Side-chain recognition in a minibinder against a viral junction endonuclease

The target is the crossover junction endodeoxyribonuclease of Sulfolobus islandicus rod-shaped virus 1.

Target sequence: MNIRQSGKYYEYKTLEILEKNGFKALRIPVSGTGKQALPDLIATKNNTIYPIEVKSTSKDVVTVRNFQIEKLFKFCEIFNFCECHPLVTVYYKKYKIVIVYELSQDVRTKEKIKFKYGINS

Starting binder: RLRAARAYLSASGVATPADEIERLAREGRLSVDNPFDPDSPSVTVRARRPDGTVALLQAAVDEDGSPEQRARFRELRAEVVALVEAERRR

Predicted structure:
């Protein structure tokens, strides 16, 4: 697998799709060793800041762990002067569809959450 | 039944778009962008909460998608719109 098919590639693909859908977005390159994790992307729309964890999968389901969720909520604590709503985006490679999920507060107590492609539950 | 659906999302940690739309409907008043354009490459569901804030669920097809992948997105989009309309009528 080359870098174009890795997580960085799908971060850029997701960024492109978000911008075509009314967001202004930029990618945060991971520097590595910080004690506070940063989101993969930051986007804005309609006076709201969206810290984003980007996932991609060749399957119909993806798992997001608590530390990935919590870092987004902690990022929002920095921006207490405006709306800040964490998102998880999932690029489903098989379908070339991105789904954007806004996280609710109640997921913060979960060890993990899974997002599944498809309408049927 | 509604408590079971909410407990499922919280307890199991698995969320489909339908589960998310149901959750959003409990948080606020739903709307969907561009409901009359079935060929749109995206769909955005919004829930306007009583405090004026907005929660969202969005899906979009990559422009590199094949005609088959775009047709599959049309089906997903239509299902999302139908689910939103059903929740609005409750």
């Amino acid at each position: 697998m080359n870098i174009r098919q890795s997580g960085k590639y799908y971060e850029y693909k997701t960024l492109e799709i978000l911008e075509k859908n009314g967001f202004k977005a930029l990618r945060i390159p991971v520097s590595g060793t910080g004690k506070q994790a940063l989101p993969d992307l930051i986007a804005t729309k309609n006076n709201t800041i969206y810290p984003i964890e980007v996932k991609s999968t060749s399957k119909d389901v993806v798992t997001v762990r608590n530390f990935q969720i919590e870092k987004l909520f902690k990022f929002c604590e920095i921006f207490n002067f405006c709306e800040c709503h964490p998102l998880v985006t999932v690029y489903y490679k098989k379908y070339k569809i991105v789904i954007v999920y806004e996280l609710s507060q109640d997921v913060r107590t979960k060890e993990k959450i899974k997002f599944k492609y498809g309408i049927n539950s | 039944r509604l408590r079971a659906a909410r407990a499922y999302l919280s307890a199991s940690g698995v969320a489909t778009p339908a589960d998310e739309i149901e959750r959003l409907a409990r948080e606020g008043r739903l709307s969907v962008d561009n409901p009359f354009d079935p060929d749109s490459p995206s769909v955005t569901v919004r829930a306007r909460r009583p405090d004026g804030t907005v929660a969202l669920l969005q899906a979009a097809v990559d422009e590199d998608g094949s005609p088959e992948q775009r047709a599959r997105f049309r089906e997903l989009r239509a299902e999302v719109v139908a689910l939103v309309e059903a929740e609005r009528r409750r």

All structures and effects on binding described here are predicted by a model, and none is measured in the laboratory.

1. With A18M in place, the binder is predicted, with some doubt, to underperform the starting sequence, which remains the template. Position 18, in helix 2, rests against target I119 as either alanine or methionine. The binder's P17 moves from target G118 to I99 and I119, and its L56 leaves target Y50, so the longer side chain may unsettle the fit without finding a new partner.

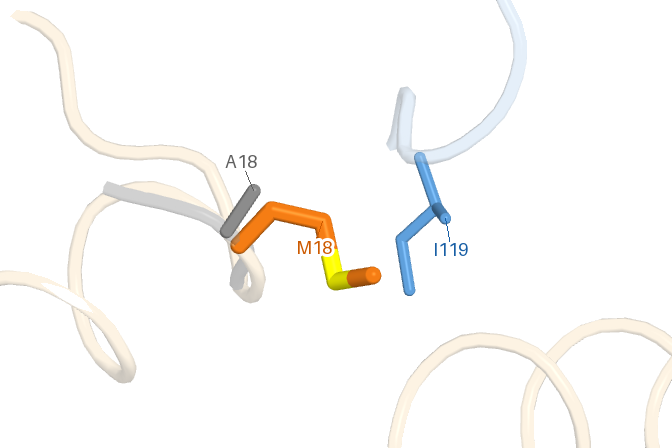
A18M beside target I119, with the old side chain in gray, the new one in orange and the target in blue. The close-ups each come from a single predicted structure, whose polar contacts are dashed; the discussion ignores those that don't recur across predictions.

2. Against the template, A11S/A15L/R72F likely wins on predicted binding. In the binder's loop, L15 keeps alanine's backbone hydrogen bonds to target K114 and K116 and its contact with F115, and also reaches I113. F72 in helix 3 meets target Y95 as arginine did, while position 11 in helix 1 still has no stable partner. Added nonpolar burial is a plausible cause, although no substitution is tested alone. All three enter the template.

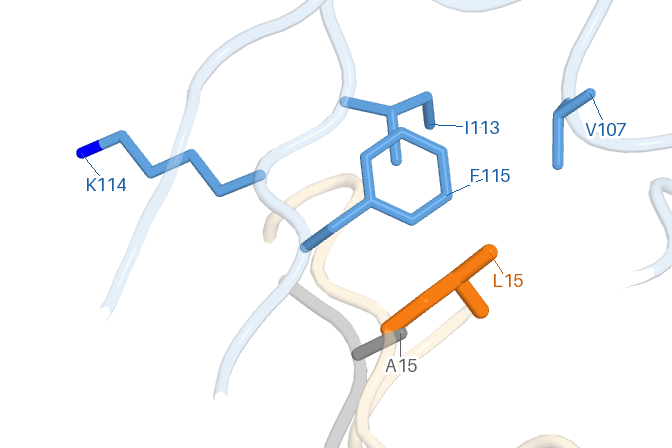
A15L with target V107, I113, K114 and F115.

3. The binder bearing T16I/S31E/E63P is expected to stick to the target far worse than the template. Loop residue T16 touches target K116 and S121 and hydrogen-bonds to the I119 backbone; isoleucine, lacking a hydroxyl, only grazes target Y117. P63 replaces a salt bridge to target K20 with simple packing, and position 31 in strand 1 stays unengaged. The binder shifts and its G13 loses the backbone bond to target K114, suggesting that the loop has lost an anchor.

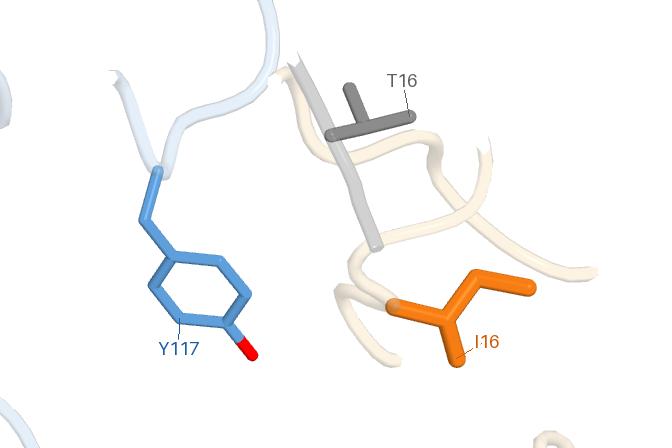
T16I near target Y117, with the old binder laid onto the new pose.

4. The P17H/Q58L/F73M variant's predicted affinity falls steeply. In the template, P17 in helix 2 touches target G118, Q58 in strand 3 pairs with target V100, and F73 in helix 3 lies against target I97. The variant cannot be placed reliably on the target, so there are no new contacts to explain the loss.

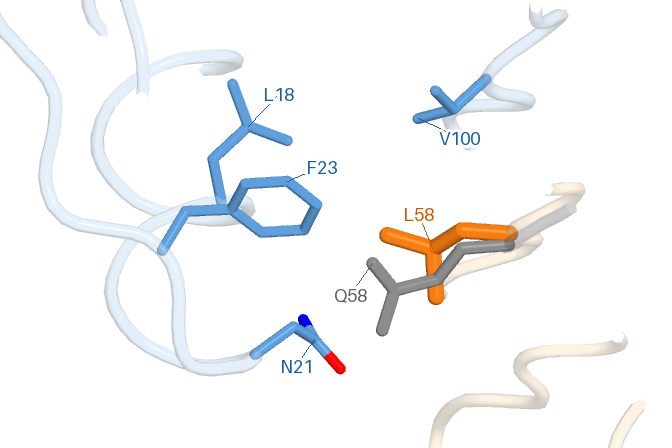
Q58L with target L18, N21, F23 and V100.

5. With L9I/L15G/F72A in place, the binder is predicted to underperform the template by a wide margin. G15 only brushes the target strand that leucine gripped, and A72 gives up target Y95 for a faint touch on Y117. Position 9 in helix 1 has no lasting contact in either form. The loss of two large nonpolar side chains, along with glycine's flexibility, probably loosens the interface.

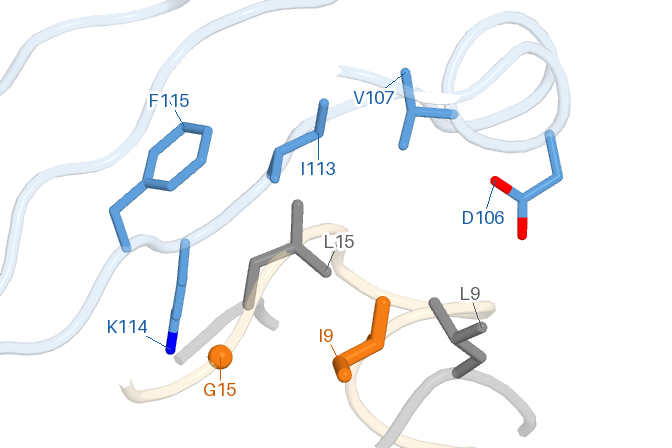
L15G and L9I with target D106, V107, I113, K114 and F115.

6. Against the template, L15E/A18F/Q58F likely loses on computed binding. E15 keeps the backbone bonds but no longer reaches target I113, and F18 loses alanine's contact with target I119. F58 adds target I17 and N21 to its V100 contact. That gain may be outweighed by placing a charge against a nonpolar patch, or by excess bulk at position 18.

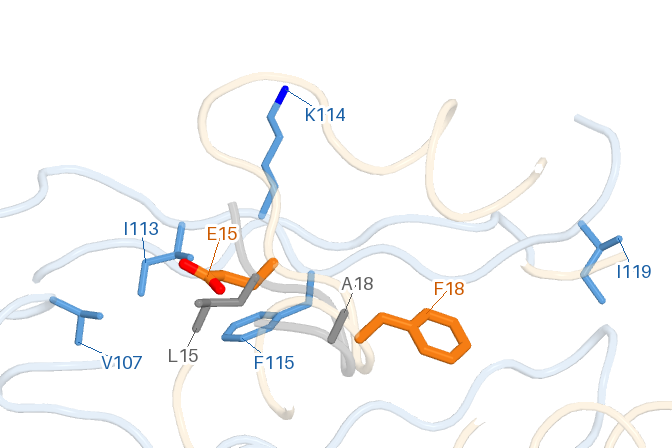
L15E and A18F with target V107, I113, K114, F115 and I119.

7. The binder bearing Q58T/A59W/F73V is modelled to hold the target less well than the template. In strand 3, T58 preserves the pairing with target V100, and W59 extends alanine's contact with target I99 to I97. V73, however, scarcely reaches target I97, and the binder's V61 loses it. Tryptophan may be a poor replacement for the original packing around this isoleucine.

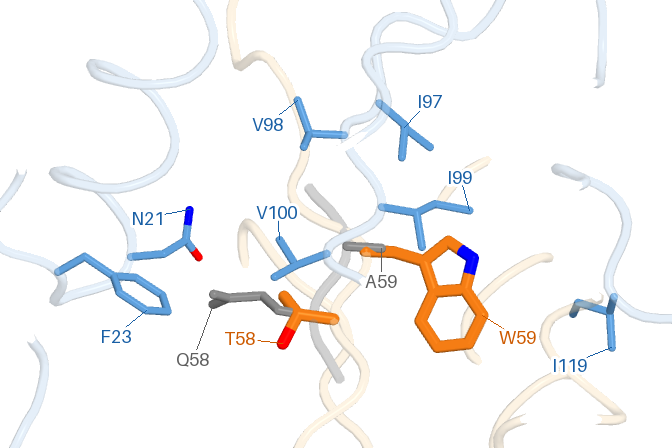
Q58T and A59W with target N21, F23, I97, V98, I99, V100 and I119.

8. The P17K/S42K/V80H variant's computed affinity decreases greatly. The template's P17 meets target G118, S42 in strand 2 hydrogen-bonds to target N21, and V80 in helix 3 skims target I119. No dependable complex emerges, leaving the cause open, though design 4 also replaces P17 and fares similarly.

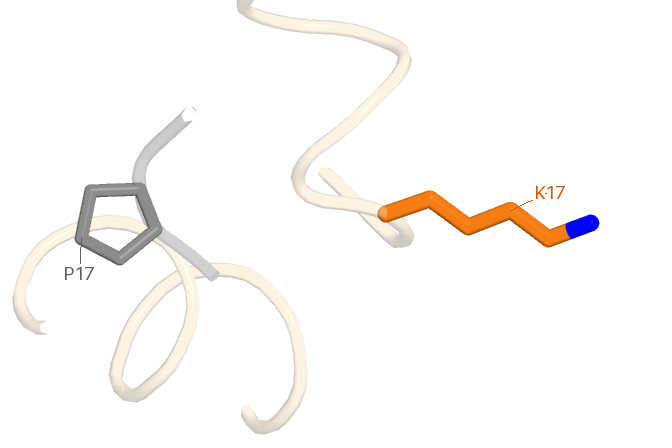
P17K, with the old binder laid onto the new pose and no target residue near enough to draw.

9. With V54F/Q58I/F73W in place, the binder roughly matches the template in predicted binding. F54 in strand 3 makes glancing contacts with target Y50, H85 and E102, where valine had no steady partner. I58 keeps target V100 and adds F23, while W73 retains target I97. The binder's L15 slips off target I113 and F115, so gains and losses may cancel. The template is unchanged.

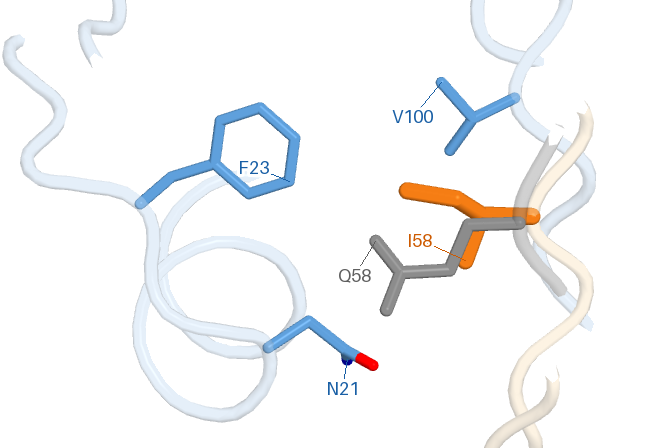
Q58I with target N21, F23 and V100.

10. Against the template, G13N/E63P/A86E likely wins on modelled binding. Loop residue N13 keeps glycine's backbone bond to target K114 and adds packing against K110 and I113. In another loop, P63 trades the salt bridge with target K20 for packing, and removes a negative charge from beside target E16. Position 86 in helix 3 remains unengaged. Either loop change could help, and E63P is evidently tolerable here despite its presence in design 3. All three substitutions are carried forward.

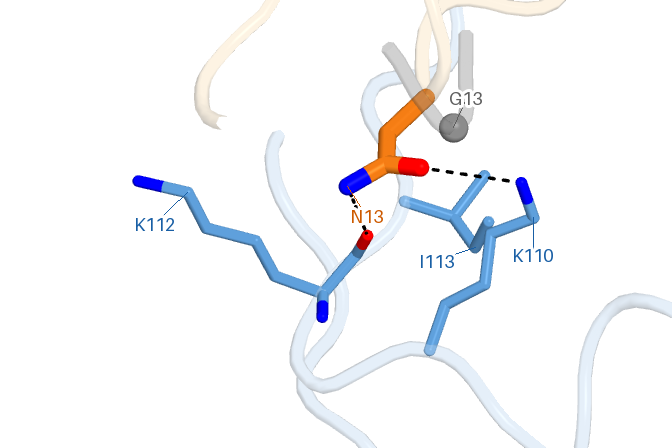
G13N with target K110, K112 and I113.

11. The binder bearing A18W/E20H/Q69K is expected to stick far worse than the template. W18 still meets target I119, and H20 in helix 2 turns a marginal contact with target E102 into a hydrogen bond to its backbone. K69 in helix 3 reproduces glutamine's contacts with target K94, Y95 and K96. These local contacts do not explain the decline. Wider disturbance may contribute, since the binder's L15 loses target I113 and its R23 loses the bond to target E102.

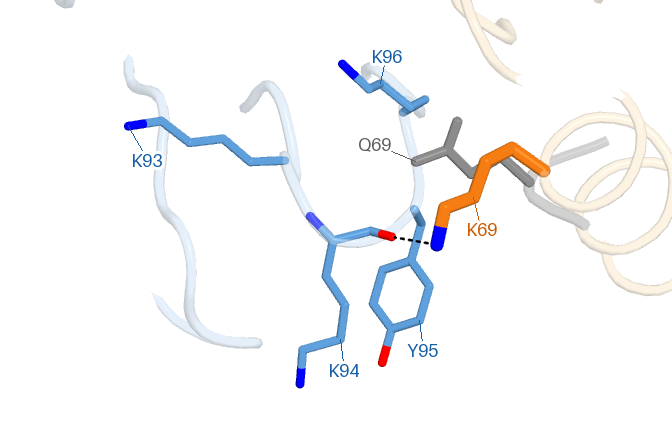
Q69K with target K93, K94, Y95 and K96.

12. The F73M/L76V/E79D variant's predicted affinity drops sharply. The original residues line one face of helix 3 and meet target I97, Y117 and I119, respectively. Each replacement is smaller, so this face may no longer reach the target, but the modelled arrangement is too uncertain to confirm it.

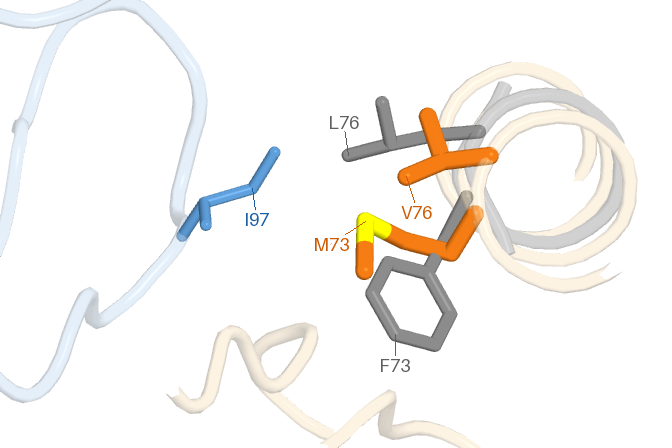
L76V and F73M near target I97, with the old binder laid onto the new pose.

13. With Q58M in place, the binder is predicted to outperform the template. Methionine retains glutamine's backbone bond and packing with target V100 and also reaches N21, while the binder's neighbouring L57 gains contact with target Y101. Here the gain belongs to a single substitution. A flexible, unbranched, nonpolar chain probably suits this largely hydrophobic site better than an amide does. M58 joins the template.

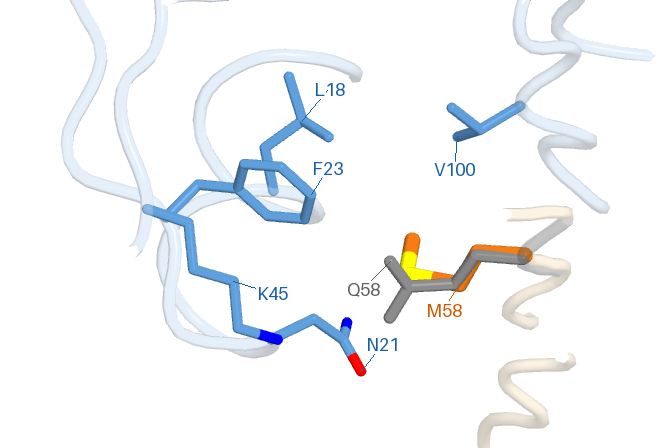
Q58M with target L18, N21, F23, K45 and V100.

14. Against the template, N13G/P17A/M58I likely loses on predicted binding. G13 gives up target K110, A17 exchanges packing against target I119 for a backbone bond to G118, and I58 touches target F23 instead of N21. The binder's L15 also loses target F115. The new hydrogen bond apparently does not repay the lost packing.

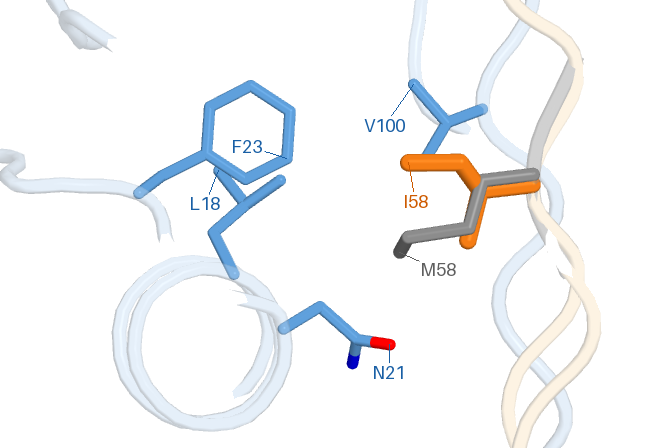
M58I with target L18, N21, F23 and V100.

15. The binder bearing R23T/M58I/L83W is computed to stick far worse than the template. T23 in helix 2 loses arginine's hydrogen bond to the target E102 backbone and its contact with S104. W83 in helix 3 loses leucine's hold on target I119, and I58 again trades target N21 for F23. The binder shifts and its N13 detaches from target K110 and K114, perhaps because two helical supports go at once.

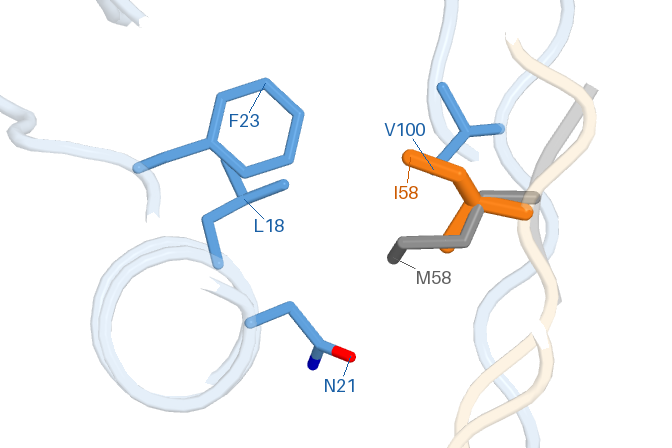
M58I beside target L18, N21, F23 and V100.

The best binder is design 13, which carries A11S/G13N/A15L/Q58M/E63P/R72F/A86E. Its interface is modelled with confidence, and it is predicted to bind far better than the starting sequence.

Final binder: RLRAARAYLSSSNVLTPADEIERLAREGRLSVDNPFDPDSPSVTVRARRPDGTVALLMAAVDPDGSPEQRAFFRELRAEVVALVEEERRR

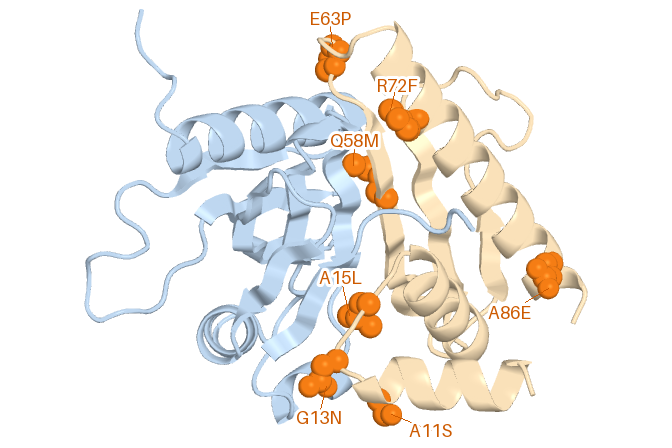
The whole final complex, with the target in pale blue, the binder in pale orange and side chains that differ from the start as orange spheres.

The predictions favor a binder that pairs its backbone with two target strands: loop positions 13 and 15 with target K114 and K116, and strand positions 58 and 60 with target V100 and V98. The preferred side chains add packing to these bonds. The evidence is clearest for methionine at 58, whereas leucine at 15 and asparagine at 13 are supported only in combinations. The binder's D62, never varied, supplies a salt bridge to target K13 and a hydrogen bond to Y91.

Around this core, the predictions favor aromatic residues at binder positions 72 and 73, facing target Y95 and I97, and leucines at 76 and 83, facing target Y117 and I119. They also favor keeping the binder's T16, P17, A18 and R23. The changes to avoid, mostly judged from combined substitutions, are bulk at 18, glycine or a negative charge at 15, replacement of P17, and smaller side chains along the contact face of helix 3.